The target is small archaeal modifier protein 2 from an unclassified Methanothrix, possibly a single domain of it.

Target sequence: MAVVEATLVKGKEETRKSVCLPDGATYYDLLDALQVNSETVMVLRDGQPVPEDDRIGPGSIRILQVVSSG

Starting nanobody, numbered sequentially along the chain: QVQLQESGGGLVQAGSSLRLACAATGSLSSFYAVGWYRQAPGKQRGMVAIIDKGGSTVYADSVKGRFTISRDNAKNTVYLQMNSLKPEDTATYYCHATDNPYIILNDPGNDYWGQGTQVTVSS

Predicted starting complex, target first:
Amino acid sequence: MAVVEATLVKGKEETRKSVCLPDGATYYDLLDALQVNSETVMVLRDGQPVPEDDRIGPGSIRILQVVSSG
Amino acid sequence: QVQLQESGGGLVQAGSSLRLACAATGSLSSFYAVGWYRQAPGKQRGMVAIIDKGGSTVYADSVKGRFTISRDNAKNTVYLQMNSLKPEDTATYYCHATDNPYIILNDPGNDYWGQGTQVTVSS
Repeated sequence: MAVVEATLVKGKEETRKSVCLPDGATYYDLLDALQVNSETVMVLRDGQPVPEDDRIGPGSIRILQVVSSG
Repeated sequence: QVQLQESGGGLVQAGSSLRLACAATGSLSSFYAVGWYRQAPGKQRGMVAIIDKGGSTVYADSVKGRFTISRDNAKNTVYLQMNSLKPEDTATYYCHATDNPYIILNDPGNDYWGQGTQVTVSS
């Protein structure tokens, strides 16, 4: 069990969240815990996009809302 | 139908110790995690310590090294040993239990909550 800190970014607004997750959790698990639709966001680790099925690694996490044409 | 009951609060001088207990009417061992949260007047409720089914623990930075969470499944009780108490530890302390493996620390959800026990630390 570990605490993961992530920043949700919606336009100019940033919200920090601290989430306690089981060991081995993925970025999908983090998005699920935050009730964020994975299809509407991009997850960055230290500014670089990561696959959401990757296990959470060290570094700062930002979750950016992505507007899709649709 | 699980009910949580906190006990062990009180008024103490700074530097003192207290031990809080959270007893349950149902099985605490069935929950994914059990924890302690606290709320001072005019502040948001914040996490103090969490212990999961496997015995893994997490603490708020402000209490690390001073507070210890533990679980006694035979007594169906979770404890918070609070040493070296400071006036800033003054708050109502709440027990929380959840079946959810994911816990948002500043909004832990509407799972099971106790009624709270007051801890007041005078200087």

All structures and outcomes described here were predicted by a model, and none was measured.

Round 1 combined I50Y and D52L in the binder's CDR2 with Y102F in CDR3. The starting design had no reliable placement on the target, so the old residues had no assignable partners. The variant ranked worse. Its placement was also uncertain, leaving no structural explanation.

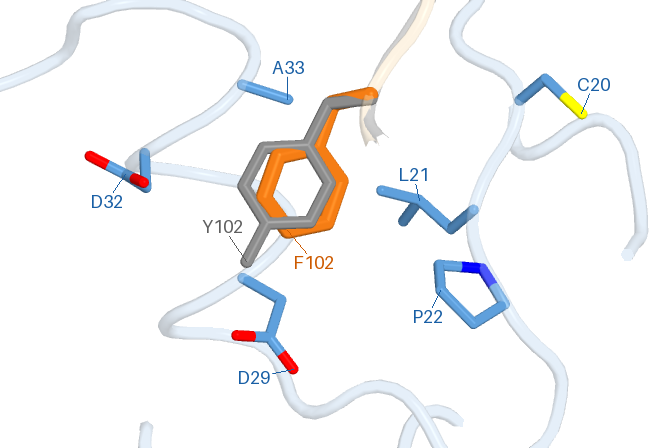
Y102F near target Cys20, Leu21, Pro22, Asp29, Asp32 and Ala33, with the old side chain gray, the new one orange and target residues blue. Here and below, any dashes link polar atoms that lie close in one sampled model; the description keeps to bonds found in a majority of the models.

Round 2 tried D52W in CDR2 and I103P in CDR3, again without known contacts. The ranking hardly moved. The binder still lacked a dependable orientation, so this said little about either position.

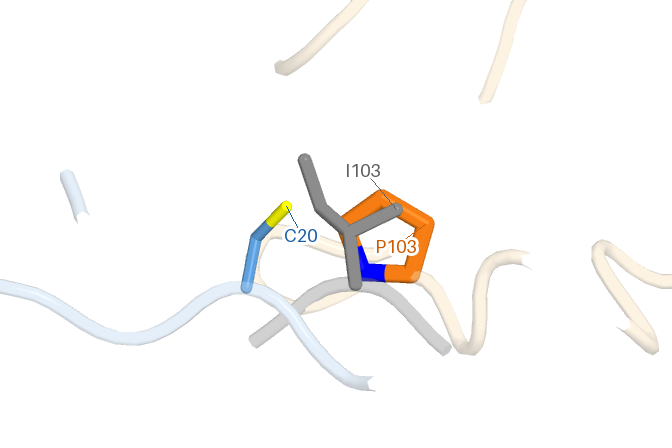
I103P beside target Cys20.

In round 3, S56V exchanged a CDR2 hydroxyl, its partners still undefined, for a branched hydrophobic group. Computed binding went down. No credible complex emerged to show why, and the starting design remained the parent sequence.

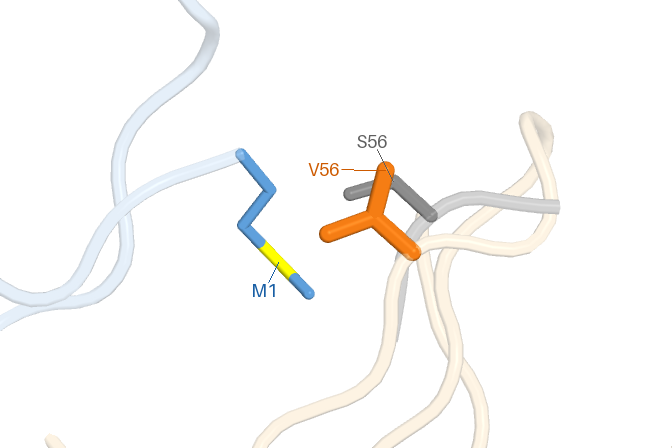
S56V beside target Met1.

Round 4 made I104L in CDR3, where the isoleucine had no established contacts. The replacement was expected to enhance affinity and became the parent sequence. The binder now had a defined placement, with Leu104 grazing target Ser18, Val19, Ala33 and Leu34. Moving the side-chain branch away from the backbone may have helped the loop settle between the target's strand and helix.

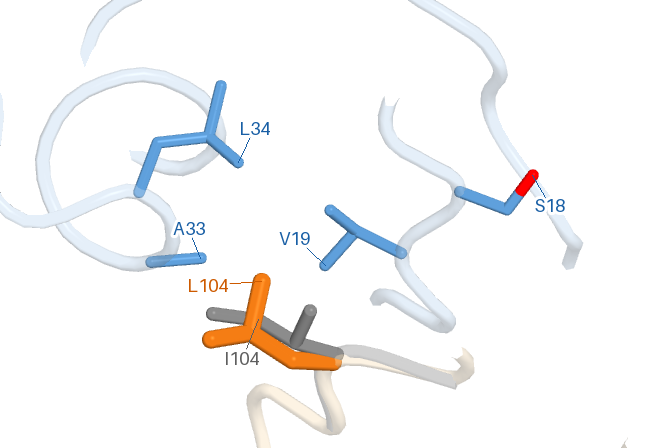
I104L with target Ser18, Val19, Ala33 and Leu34.

Round 5 brought P101K, Y102V and N106D into CDR3. Pro101 had rested on target Pro22, and Asn106 had hydrogen-bonded to the backbone of target Ser18. Tyr102 had lain against target Leu21, Pro22, Asp29, Asp32 and Ala33, with a hydrogen bond to Asp29. The combination ranked better and was carried forward. Lys101 lightly brushed target Cys20, Leu21 and Pro22, Val102 kept Leu21 and Ala33, and Asp106 formed a salt bridge with target Lys17. That charge pair plausibly helped, although no replacement was tested alone.

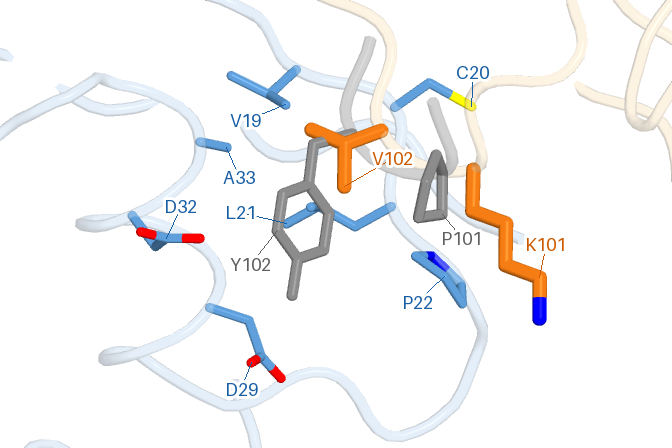
Y102V and P101K with target Val19, Cys20, Leu21, Pro22, Asp29, Asp32 and Ala33.

Round 6 shortened CDR3 side chains with V102G and L104V. Val102 had pressed against target Leu21 and Ala33, and Leu104 against target Val19. Computed binding rose sharply, making this the parent sequence. Gly102 only skimmed target Val19, Cys20, Leu21 and Ala33, while Val104 settled on target Leu34. Binder Val58 also gained packing on target Cys20, and binder Lys101 on target Pro22. Together, the smaller residues may have let the binder seat more closely.

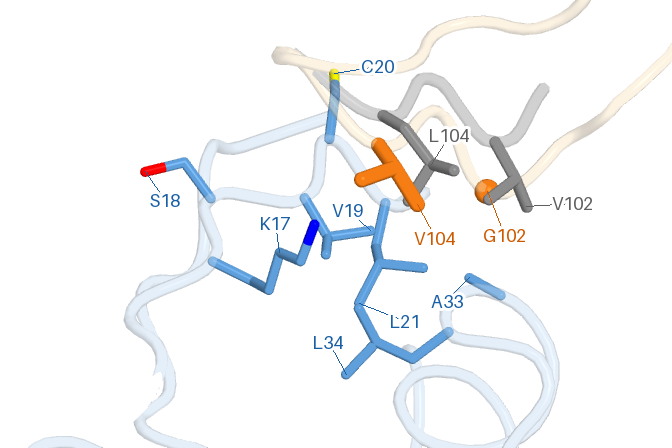
V102G and L104V with target Lys17, Ser18, Val19, Cys20, Leu21, Ala33 and Leu34.

Round 7 tested V58L in CDR2, where valine nestled against target Met1, Ala2, Val3 and Cys20. The replacement was expected to reduce affinity and was dropped. Leucine retained only Val3 and Cys20, suggesting that compact valine fitted the start of the target chain better.

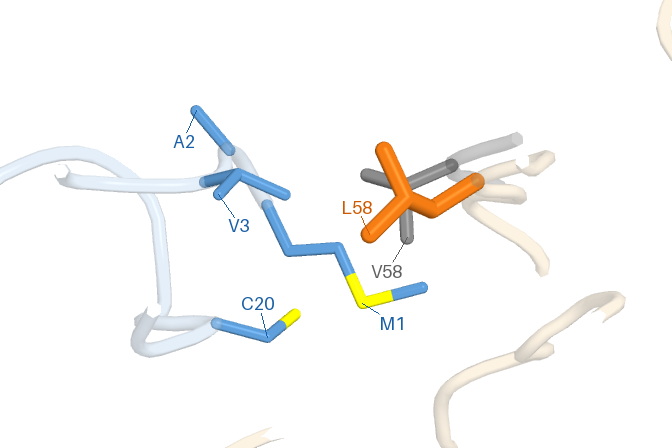
V58L with target Met1, Ala2, Val3 and Cys20.

In round 8, I50L altered a CDR2 residue lying against target Met1 and Cys20. Predicted affinity was essentially unchanged, so the parent sequence stayed. Leu50 kept only Cys20, and binder Val58 lost target Ala2. Some rearrangement of this hydrophobic patch was apparently tolerated.

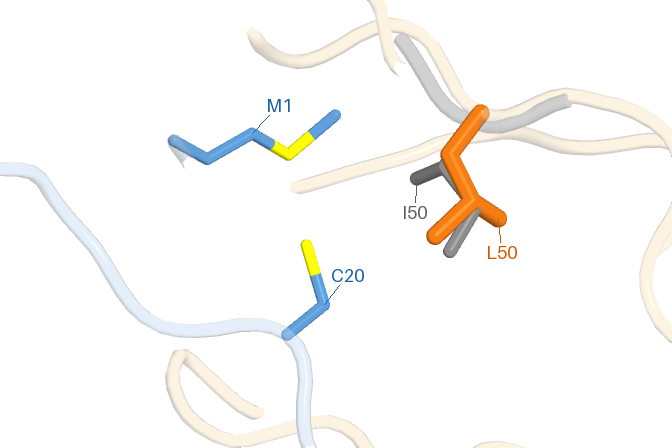
I50L with target Met1 and Cys20.

Round 9 paired I50L with I51L. In the parent sequence, Ile50 met target Met1 and Cys20, while Ile51 just reached Met1. The pair ranked about level and was not kept. Leu50 held Cys20 and Leu51 still grazed Met1, but binder Val58 lost its packing on target Ala2, Val3 and Cys20. The contacts did not explain why that cost so little.

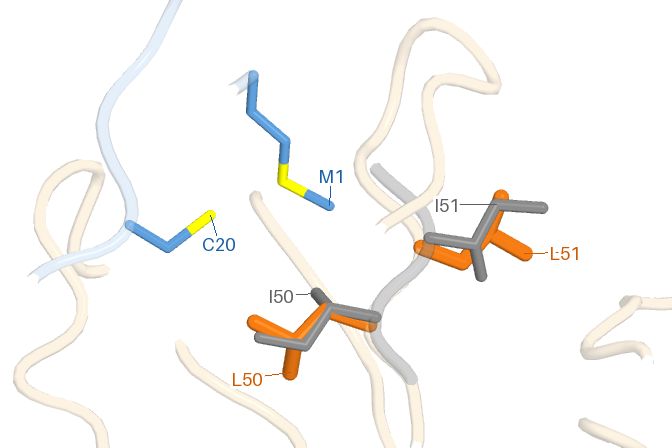
I50L and I51L with target Met1 and Cys20.

Round 10 turned to CDR1 with Y32K, replacing a tyrosine in slight contact with target Pro22. Computed binding held steady, and the replacement was set aside. Binder Lys32 found no lasting partner, while binder Lys101 gained packing and a salt bridge with target Asp29. An added charge pair thus brought no net benefit, perhaps because exposed charges are already well solvated.

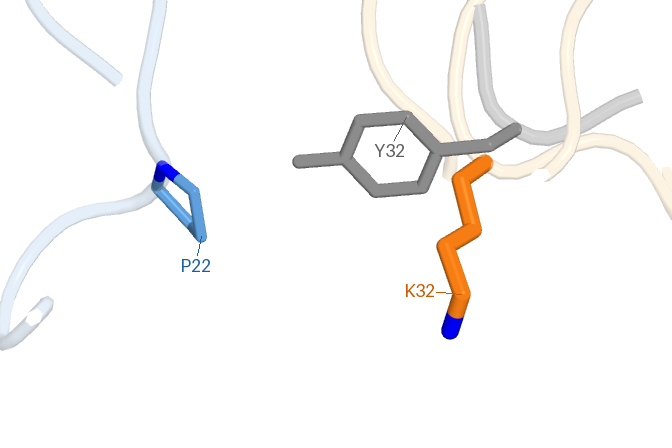
Y32K near target Pro22.

Round 11 combined S56L, I103W and V104L. Binder Ser56 had hydrogen-bonded to the backbone of target Met1, Ile103 had shared a backbone hydrogen bond with target Cys20, and Val104 had sat on target Leu34. The variant ranked far worse and was discarded. It could no longer be placed reliably. Losing the serine hydroxyl or crowding CDR3 could have been responsible, though leucine at 104 had been accommodated earlier.

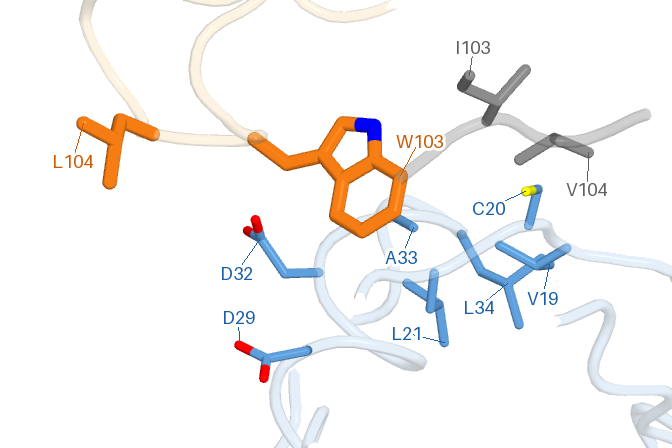
I103W and V104L, laid onto the parent sequence's pose, with target Val19, Cys20, Leu21, Asp29, Asp32, Ala33 and Leu34.

Round 12 made L105V in CDR3. The leucine had covered target Val3 and Ser18 and hydrogen-bonded, backbone to backbone, with Ser18. Computed binding fell, and leucine stayed. Valine preserved both interactions with Ser18 but lost Val3, and the salt bridge from binder Asp106 to target Lys17 disappeared. Valine was probably too short to span the neighbouring target strands.

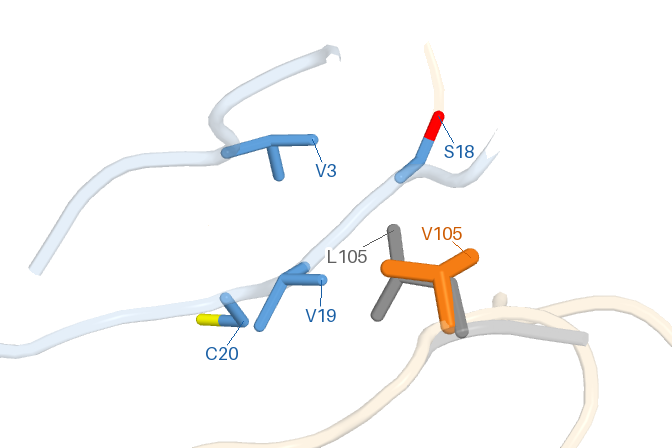
L105V with target Val3, Ser18, Val19 and Cys20.

Round 13 introduced Y32F, D52S and T57S. Binder Tyr32 had brushed target Pro22, Asp52 had leaned on target Met1, and Thr57 had only skirted Met1. This set was expected to reduce affinity and was not adopted. Phe32 packed on Pro22 and the serines kept similar contacts with Met1, but binder Val58 lost target Ala2 and Cys20. CDR2 may have shifted, although similar losses had been harmless in round 9.

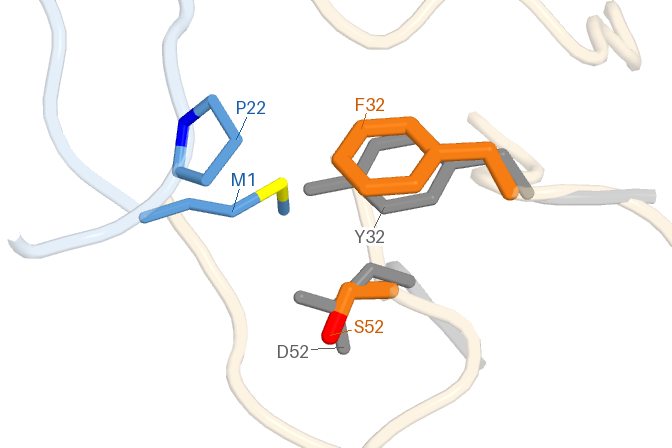
Y32F and D52S with target Met1 and Pro22.

Round 14 joined Y32F to I103N, changing the binder residues that grazed target Pro22 and bonded to the backbone of target Cys20, respectively. Predicted affinity dropped steeply, so neither was kept. The complex lost its defined arrangement. Since Phe32 had allowed one in round 13, suspicion fell on Asn103, which favors an extended backbone less than isoleucine does.

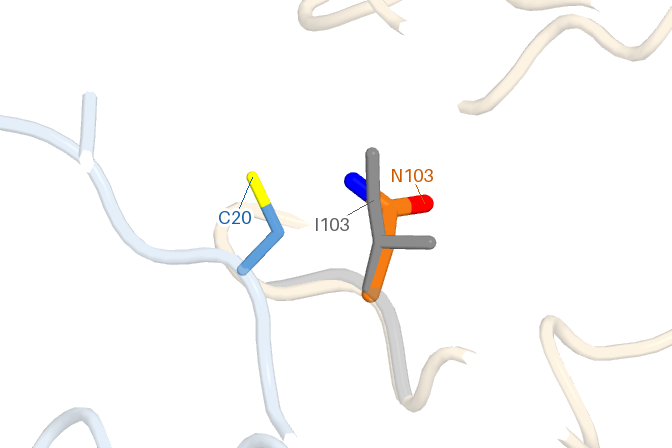
I103N beside target Cys20.

Round 15 tested N110P at a CDR3 position with no persistent target contact. It ranked better and became the parent sequence. Proline made no steady contact either, so the interface did not explain the gain. Its ring restricts the backbone and may have steadied the loop.

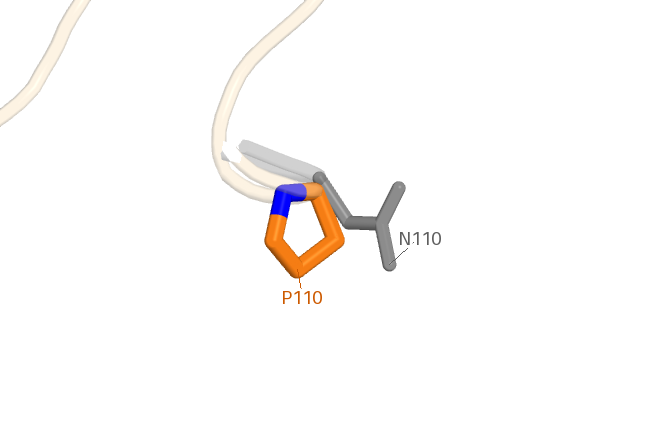
N110P, with no target residue close enough to be drawn.

Round 16 placed tyrosines in CDR3 through G102Y and L105Y. Gly102 had skimmed target Val19, Cys20, Leu21 and Ala33, while Leu105 had covered target Val3 and Ser18 and bonded to the Ser18 backbone. Computed binding went down substantially, and the pair was rejected. Tyr102 recovered all the contacts it had before round 5, Tyr105 kept leucine's and added target Cys20, and binder Val104 gained target Val19. However, binder Ile50 lost target Cys20, and binder Ser56 lost its bond to target Met1. The rings may have enlarged the CDR3 contact at CDR2's expense.

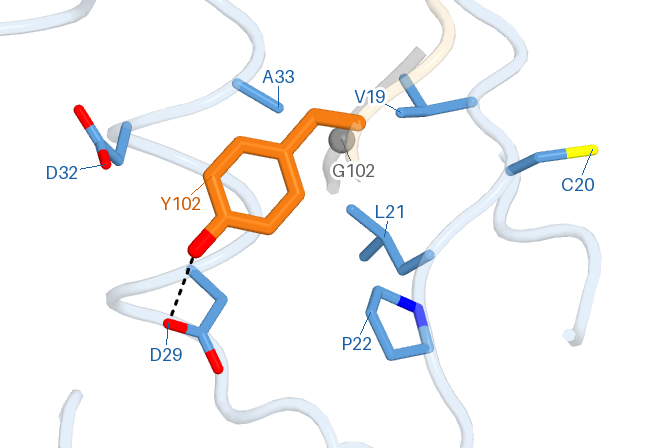
G102Y with target Val19, Cys20, Leu21, Pro22, Asp29, Asp32 and Ala33.

Round 17 tried I103F at the CDR3 residue bonded to the backbone of target Cys20. The variant ranked worse and was left behind. Phe103 kept the bond and packed on Cys20, as did binder Leu105, while binder Asp52 gained a hydrogen bond to the backbone of target Met1. Yet binder Ile50 and Val58 both lost Cys20, and binder Ser56 lost its bond to Met1. The ring seemed to displace CDR2 from Cys20.

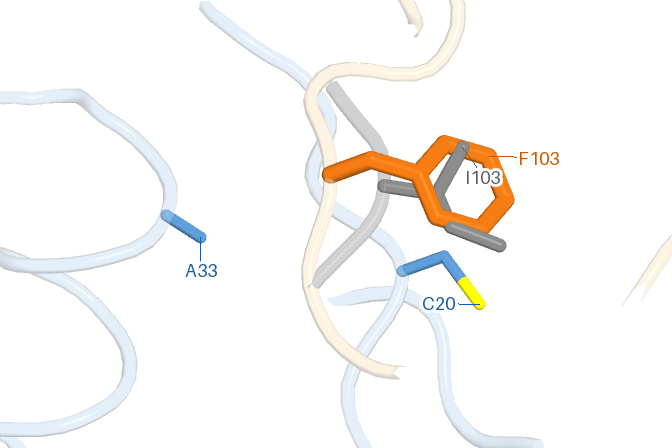
I103F with target Cys20 and Ala33.

The best design came from round 15 and carried P101K, Y102G, I104V, N106D and N110P. It ranked far better than the start and had a confidently predicted interface.

Final sequence: QVQLQESGGGLVQAGSSLRLACAATGSLSSFYAVGWYRQAPGKQRGMVAIIDKGGSTVYADSVKGRFTISRDNAKNTVYLQMNSLKPEDTATYYCHATDNKGIVLDDPGPDYWGQGTQVTVSS

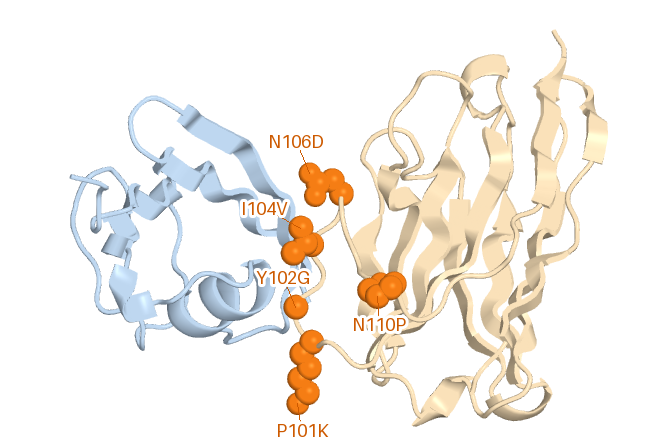
The whole final complex, with the target pale blue, the binder pale orange and side chains that differ from the start as orange spheres.

Overall, the predictions favored a CDR3 running along the target's strand, with binder Ile103 and Leu105 making backbone hydrogen bonds to target Cys20 and Ser18. Isoleucine suited position 103, and leucine at 105 had the length to reach target Val3. Around them, the preferred binder had Lys101 on target Pro22, a minimal glycine at 102, a small hydrophobic Val104 on target Leu34 and an acidic Asp106 facing target Lys17, although these arrived in combinations. Proline was favored at 110, outside the interface.

In CDR2, the predictions favored compact Val58 and an aliphatic residue at 50 against target Met1 and Cys20, with binder Asp52 resting on Met1 and the Ser56 hydroxyl bonding to its backbone. They argued against lengthening binder residue 58, shortening 105, putting an aromatic ring or probably asparagine at 103, and placing tyrosines at 102 and 105 together. Extra CDR3 contacts were not favored when they came with a looser CDR2.